Biochemist: The target is a polymerase beta nucleotidyltransferase domain-containing protein from the PVC group.

Target sequence: MKDIIEKIKTAICDLEKTNGNILVFALFLREGLFDKWDIIVAASWLDSKKMDDYKIISSEIQKVLNDSEFLQFSRIVILDQDDPVVSFLQNLKTIKNGSYQEFSGEVLSNQFGFTIKRAYLLRSQKIDKTSSN

Starting nanobody, numbered sequentially: EVQLVESGGGLVQAGGSLRLSCVASGIISDIYTMAWYRQPPGNERDWVATILLDITLYADSVKGRFTVSRDNAKNTLYLQMNSLEPEDTATYYCWDGFYGIWGQGTLVTVSS

This is the structural model for those sequences.
């Protein structure tokens, strides 16, 4: 898993260089998935209703992973930036540039409508526009 | 509850073809992985093929012979199996990444 995380960090950096900041990027292991991970991503340039936006994420992940590594992912979940889950993860831990945090499922399961066994949070940040005067 | 039901298995001679179907009782979508696995008699369940968006992946043993596809309007995942070999004999299972569930399986027997 650590090798895969380092490769995913490369994809996150490449996505940000091309498209803009990522607010949240996480990997969730749900109960019953047999080591299959959900990709959880939010950014102002992503729309949960646009299939082409999912293809942007899947294409960058496929570039950094070999086939056997790619098989470990169950779905791509785009969260719109106003989703309560986004602010929850942003408040749980701030993660920028090259780090990540592992969480046990107990911390996260109460916030989601399903049981999470384990999670990695690879990006978590608020984009401060500040100019709200 | 969402269920996956496989069908299309049966007895076929080597070199033959079969098309497997997996019908979901819920809505399926391109944004989550669906996959075929197979379990040969007395062995562990092995990965066969995966589809996510426009990406399809195949185990080396089936590349060029098997094709995975789906029809979201029919809530159905397909596996087209060509040039079947006795080593393809197994129970074939459908898997859905959104619900995290398995089908009950459909038996494929390839005789020489």
């Amino acid at each position: 898993m650590k090798d895969i995380i380092e490769k995913i960090k490369t994809a996150i950096c490449d996505l940000e260089k091309t498209n803009g900041n990522i607010l949240v990027f996480a990997l969730f292991l749900r109960e019953g998935l047999f080591d299959k991970w959900d990709i959880i991503v939010a950014a102002s340039w992503l729309d949960s209703k646009k299939m082409d936006d999912y293809k942007i994420i899947s294409s960058e992940i496929q570039k950094v992973l070999n086939d056997s590594e790619f098989l470990q992912f169950s779905r791509i979940v785009i969260l719109d930036q106003d989703d309560p889950v986004v602010s929850f993860l942003q408040n749980l831990k701030t993660i920028k540039n090259g780090s990540y945090q592992e969480f046990s499922g107990e911390v996260l399961s109460n916030q989601f409508g399903f049981t999470i066994k384990r999670a990695y949070l690879l990006r978590s940040q608020k984009i401060d526009k500040t100019s709200s005067n | 509850e969402v269920q996956l039901v496989e069908s299309g298995g049966g007895l076929v001679q080597a070199g033959g073809s079969l098309r497997l179907s997996c019908v979901a009782s819920g809505i399926i979508s391109d944004i989550y992985t669906m996959a075929w696995y197979r379990q040969p008699p007395g062995n562990e369940r092995d990965w066969v093929a995966t589809i996510l968006l426009d990406i399809t992946l195949y185990a080396d043993s089936v590349k060029g012979r098997f094709t995975v596809s789906r029809d979201n309007a029919k809530n159905t995942l397909y596996l087209q199996m060509n040039s079947l070999e006795p080593e393809d004999t197994a129970t074939y299972y459908c898997w859905d990444g959104f619900y995290g569930i398995w089908g009950q399986g459909t038996l494929v027997t390839v005789s020489s």

Structural biologist: All the structures and binding effects here are computed predictions, not measurements.

Biochemist: The first mutant combines Thr33→Gln in CDR1 with Ile55→Val and Leu57→Arg in CDR2. Thr33 hydrogen-bonds to the target backbone at Phe73 and Ser74. Ile55 rests on the target's Ser58, Gln62 and Phe70, and Leu57 on its Asp67 and Phe70. How does affinity change?

Structural biologist: It probably falls. No reliable binding mode emerges, so I can't single out a substitution. The starting design remains the parent sequence.

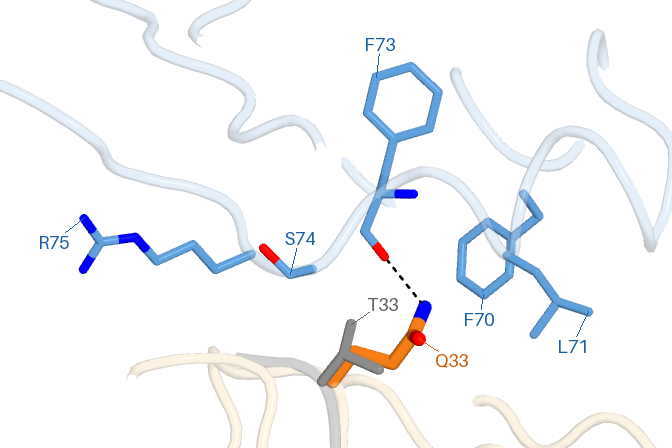
Thr33→Gln near target Phe70, Leu71, Phe73, Ser74 and Arg75, with the old side chain gray, the new one orange and target residues blue. In every panel, a dashed line is a polar contact in that particular model; only those that persist from model to model count as bonds in the text.

Biochemist: Take Asp54→Leu and Leu57→Gly in CDR2, with Trp95→Phe in CDR3. Asp54 grazes the target's Lys55, Leu57 covers its Asp67 and Phe70, and Trp95 lies against its Lys36. What is the impact on binding?

Structural biologist: Negative, most likely, and the complex is too uncertain to interpret. Removing a charge near a lysine and shrinking the other side chains could each contribute.

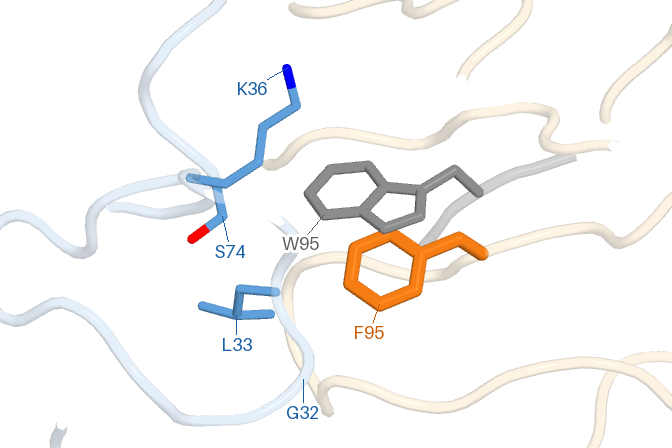
Trp95→Phe beside target Gly32, Leu33, Lys36 and Ser74.

Biochemist: What about Ile31→Gly, Thr33→Asn and Ile55→Val? In CDR1, Ile31 touches the target's Met51 and Tyr54 and pairs backbones with its Ile76, while Thr33 pairs with its Ser74. Ile55 meets its Ser58, Gln62 and Phe70. Upgrade or downgrade?

Structural biologist: A predicted downgrade, without a dependable structure. Glycine might loosen a stretch that must line up with the target backbone, but its effect isn't isolated.

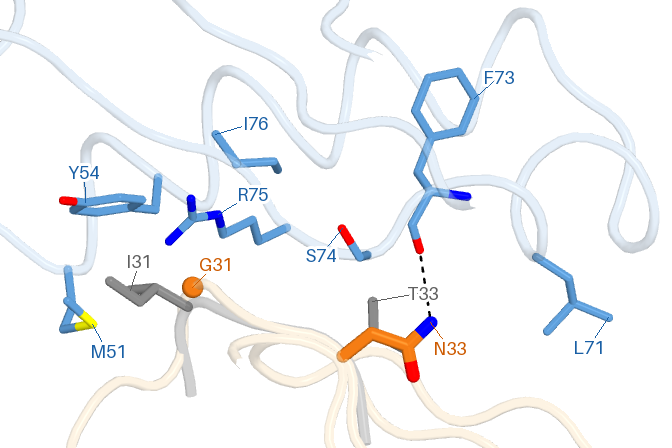
Thr33→Asn and Ile31→Gly near target Met51, Tyr54, Phe73, Ser74 and Ile76.

Biochemist: Now Ile55→Arg alone, replacing the side chain that sits against the target's helical Ser58, Gln62 and Phe70. Is affinity enhanced over the parent sequence?

Structural biologist: No, it is predicted to be diminished, and the nanobody can't be placed with confidence. A long, charged side chain may be a poor substitute for a compact hydrophobic one beside that phenylalanine.

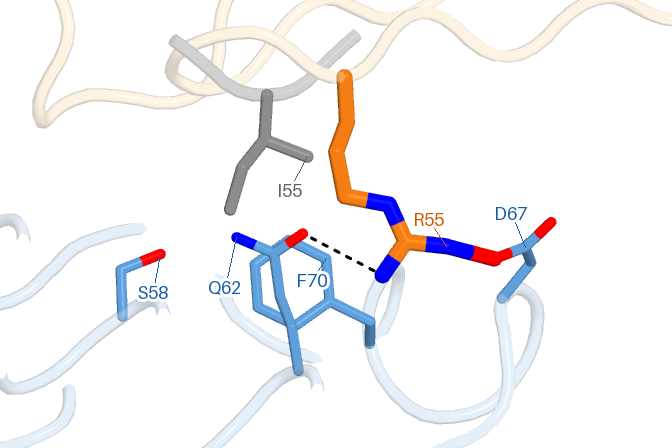
Ile55→Arg among target Ser58, Gln62, Asp67 and Phe70.

Biochemist: Ile31→Thr alters the CDR1 residue that contacts the target's Met51 and Tyr54 and hydrogen-bonds to the backbone of its Ile76. What does that do to affinity?

Structural biologist: Probably raises it, and this mutant becomes the parent sequence. Threonine keeps the same contacts, so they don't explain the gain. It is β-branched like isoleucine, and may preserve the backbone shape while tolerating water better.

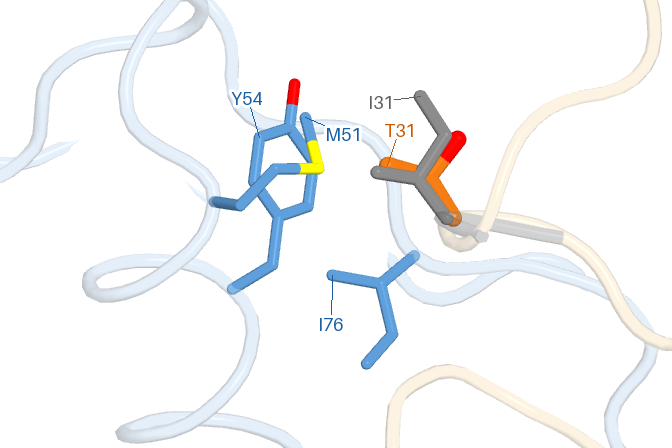
Ile31→Thr beside target Met51, Tyr54 and Ile76.

Biochemist: Next come Leu52→Ile, Ile55→Tyr and Leu57→Met, all in CDR2. Each original residue touches the target's Phe70. Ile55 also meets its Ser58 and Gln62, and Leu57 its Asp67 and now Leu71. How would you describe the effect?

Structural biologist: Most likely negative. Ile52 adds the target's Ile76, but Tyr55 keeps only Gln62, and Met57 loses Leu71. Poorer coverage of the Phe70 and Leu71 patch is a plausible cause, though the substitutions can't be separated.

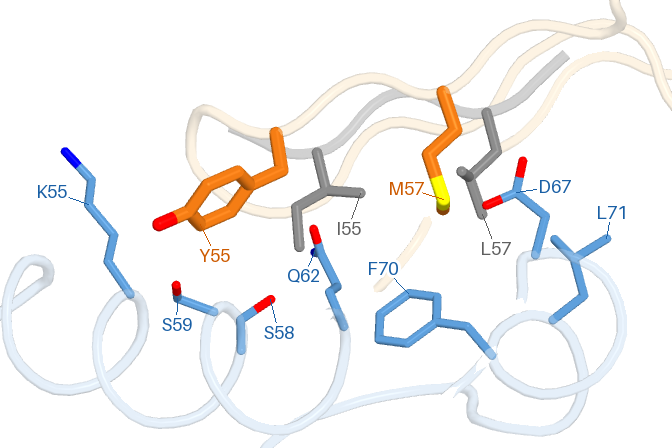
Ile55→Tyr and Leu57→Met near target Ser58, Gln62, Asp67, Phe70 and Leu71.

Biochemist: Consider Thr33→His with Gly97→His and Tyr99→Phe in CDR3. Thr33 bonds to the target's Ser74. Gly97 only skims its Arg30, Phe34 and Ser74, and Tyr99 its Phe34. Is that an upgrade or a downgrade?

Structural biologist: A large predicted downgrade, with no trustworthy complex. Histidine rings might crowd the approach to Ser74, especially where glycine had no side chain, but that is conjecture.

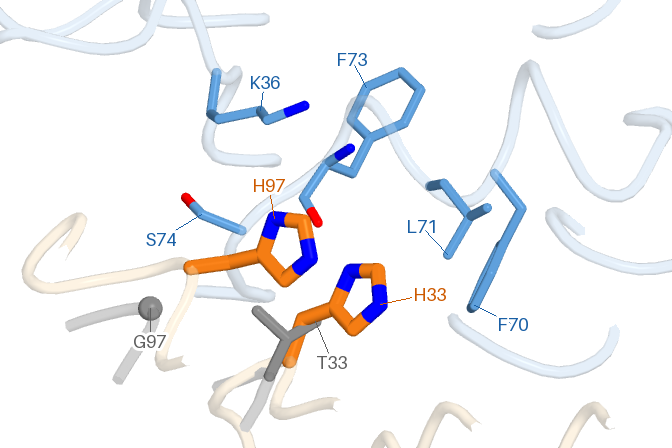
Thr33→His and Gly97→His near target Lys36, Phe70, Leu71, Phe73 and Ser74.

Biochemist: In CDR2, Leu53 leans on the target helix carrying Met51, Tyr54 and Lys55. Does Leu53→Met enhance affinity?

Structural biologist: No, the prediction is comparable, so leucine stays. Methionine keeps Tyr54 and Lys55 and trades Met51 for Ser58. A flexible hydrophobic chain of similar size seems to do much the same job.

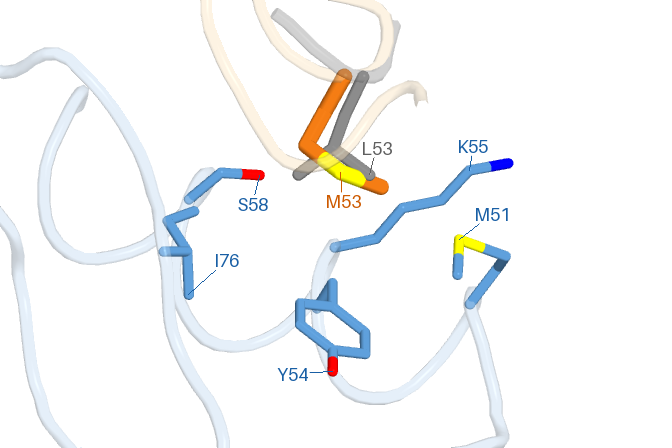
Leu53→Met against target Met51, Tyr54, Lys55, Ser58 and Ile76.

Biochemist: And Leu53→Val, against the same Met51, Tyr54 and Lys55 of the target? How does it change affinity?

Structural biologist: It probably raises it greatly, giving a new parent sequence. Valine touches the target's Tyr54, Lys55 and Ser58, as methionine does. The nanobody's Asp54 also gains a hydrogen bond to Ser58, while its Thr31 loses the target's Met51. I infer that the shorter side chain lets CDR2 settle closer to the helix.

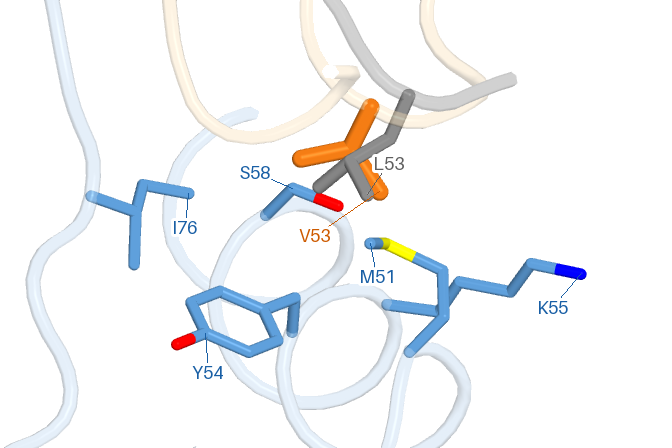
Leu53→Val against target Met51, Tyr54, Lys55, Ser58 and Ile76.

Biochemist: Here is Thr33→Gln by itself. Threonine holds the target's Ser74 through both its backbone and its side chain. What is the impact?

Structural biologist: Negligible, most likely, and it isn't kept. Glutamine preserves the backbone pairing with Ser74 and bonds to the target backbone at Leu71 and Phe73, but the nanobody's Leu57 loses Leu71. The gains and losses may cancel.

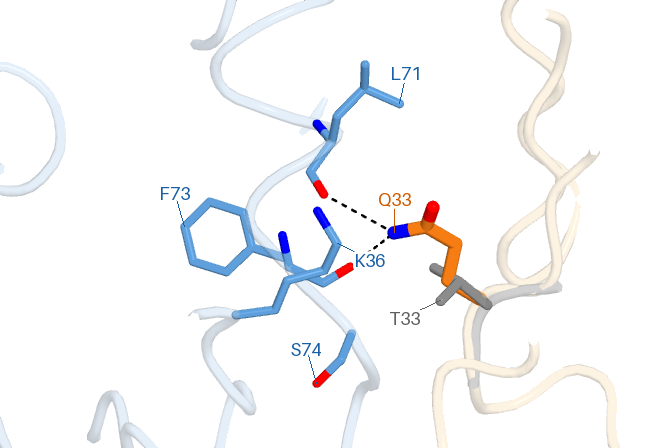
Thr33→Gln beside target Lys36, Leu71, Phe73 and Ser74.

Biochemist: Leu52 in CDR2 rests against the target's Phe70. For binding, is Leu52→Ser an upgrade or a downgrade?

Structural biologist: A steep downgrade in the prediction, with no convincing placement of the nanobody. Serine is small and polar, so it probably leaves that aromatic ring without a hydrophobic partner.

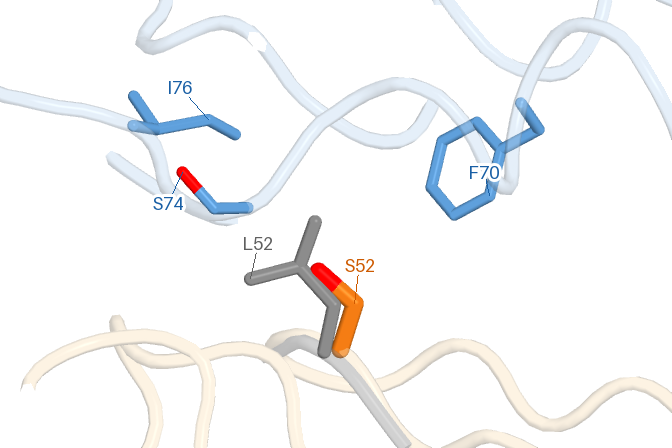
Leu52→Ser near target Phe70, Ser74 and Ile76.

Biochemist: Another mutant has Asp30→Trp in CDR1, Leu52→Tyr in CDR2 and Phe98→Tyr in CDR3. Asp30 touches the target's Met51, and Leu52 its Phe70. Phe98 lies on its Arg75 and Phe114, with a backbone hydrogen bond to its Arg30. Is affinity enhanced?

Structural biologist: No, expected affinity is sharply diminished, and the binding mode is unresolved. Every substitution adds bulk, so crowding is possible, but I can't say where.

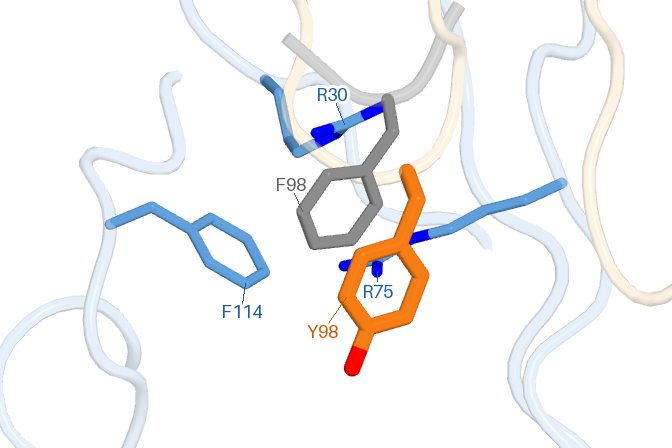
Phe98→Tyr among target Arg30, Arg75 and Phe114.

Biochemist: What does Leu57→Arg alone do to affinity? The leucine spans the target's Asp67, Phe70 and Leu71.

Structural biologist: Probably lowers it a great deal. Arginine forms a salt bridge with the target's Asp67, bonds to its Gln62 side chain and to its backbone at Gln62, Leu65 and Asn66, and still touches Phe70. The nanobody's Thr31 and Thr33 also regain contacts. However, its Arg57 and Thr50 both miss the target's Leu71, its Asp54 loses the Ser58 bond, its Trp95 leaves Phe34, and its Asp60 comes close to the like-charged Asp67. In this setting, those costs apparently outweigh the new bonds.

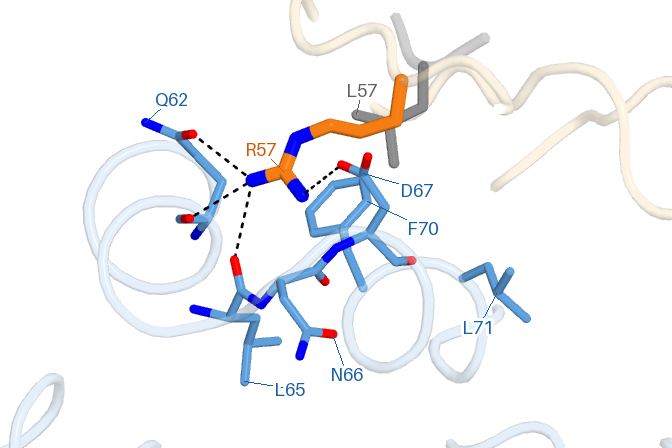
Leu57→Arg among target Gln62, Leu65, Asn66, Asp67, Phe70 and Leu71.

Biochemist: Now Thr33→Gln, Leu57→Arg and Tyr99→Arg together. Thr33 bonds to the target's Ser74, Leu57 covers its Asp67, Phe70 and Leu71, and Tyr99 just brushes its Gly32 and Leu33. How would you describe the impact?

Structural biologist: Positive, most likely, and all three enter the parent sequence. Arg57 makes the same salt bridge and hydrogen bonds. Gln33 keeps its pairing with the target's Ser74, bonds to the backbone of Phe70 and Phe73, and lies against Phe70 and Leu71. Arg99 hardly reaches the target's Leu33. Elsewhere, the nanobody's Trp47 gains Asp67, Thr50 gains Phe70 and Gly97 bonds to Ser74, while Trp95 and Trp102 lose Phe34.

Glutamine may supply the Leu71 coverage that arginine gives up. Still, Arg99 is never tested alone, and Gln33 with Arg57 fares poorly alongside Val55 in the starting design, so the credit belongs to the combination.

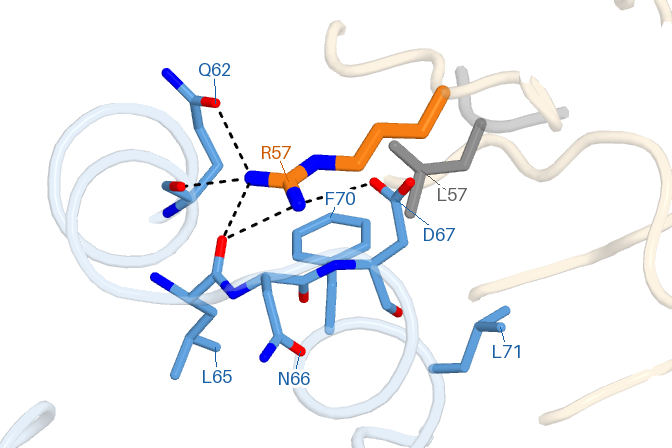
Leu57→Arg near target Gln62, Leu65, Asn66, Asp67, Phe70 and Leu71.

Biochemist: Leu52 now touches both Phe70 and Ile76 of the target. Is Leu52→Trp an upgrade or a downgrade?

Structural biologist: A predicted downgrade, so leucine stays. Tryptophan keeps those contacts and reaches the target's Ile39, Phe73 and Arg75, so lost contact isn't the explanation. The large ring may strain a site better suited to a medium-sized side chain.

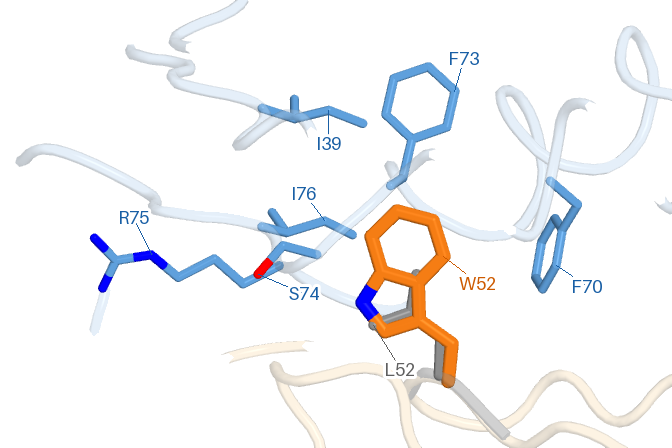
Leu52→Trp among target Ile39, Phe70, Phe73, Ser74, Arg75 and Ile76.

Biochemist: Val53 sits against the target's Tyr54, Lys55 and Ser58. Does Val53→Asn enhance affinity over the parent sequence?

Structural biologist: No, predicted affinity is greatly diminished, and no reliable complex forms. Since leucine, methionine and valine are all accommodated, polarity is the likely problem: the amide would shed water to face a largely nonpolar surface.

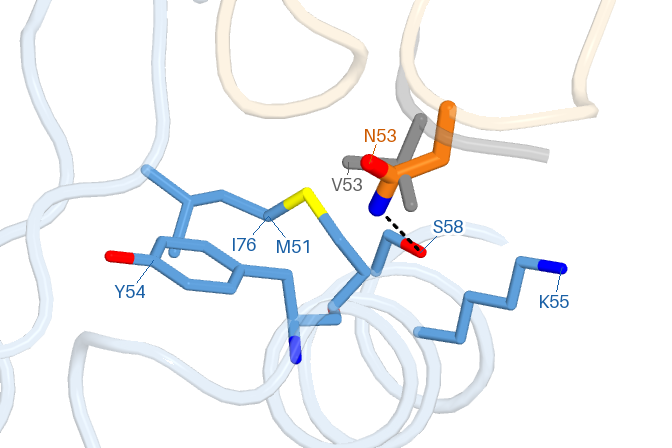
Val53→Asn near target Met51, Tyr54, Lys55, Ser58 and Ile76.

Biochemist: Which design is best overall?

Structural biologist: The one carrying Ile31→Thr, Thr33→Gln, Leu53→Val, Leu57→Arg and Tyr99→Arg. It is predicted to bind far better than the start, with a confidently modelled interface.

Final sequence: EVQLVESGGGLVQAGGSLRLSCVASGIISDTYQMAWYRQPPGNERDWVATILVDITRYADSVKGRFTVSRDNAKNTLYLQMNSLEPEDTATYYCWDGFRGIWGQGTLVTVSS

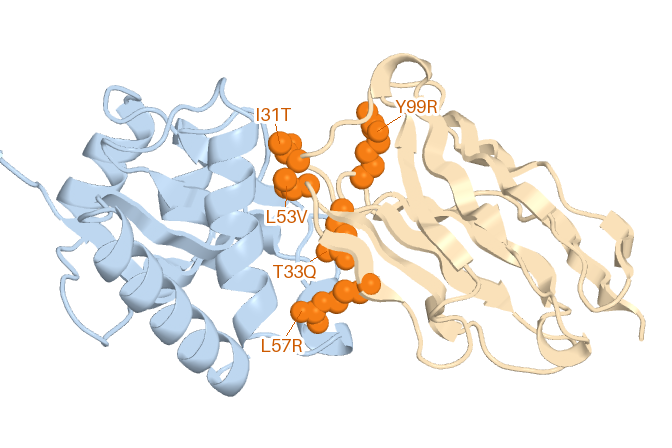
The whole final complex, with the target pale blue, the nanobody pale orange and side chains that differ from the start as orange spheres.

Biochemist: So what does this target want from a binder?

Structural biologist: The predictions favor a CDR1 that pairs backbones with the target, Thr31 with Ile76 and Gln33 with Ser74. They also favor a compact hydrophobic CDR2, with Leu52 and Ile55 on the target's Phe70, and Val53 against its Tyr54 helix, where the nanobody's Asp54 bonds to Ser58. Framework Trp47 and Thr50 cover the target's Leu71, while the nanobody's Tyr32 and Phe98 lie on Arg75 and its Trp95 on Lys36. Arg57 suits the target's Asp67 and nearby backbone, but is favored only together with Gln33 and Arg99.

They disfavor serine or tryptophan at nanobody position 52, asparagine at 53 and arginine at 55. Extra contacts alone don't ensure better predicted binding, particularly when the target's Phe70 and Leu71 patch loses cover.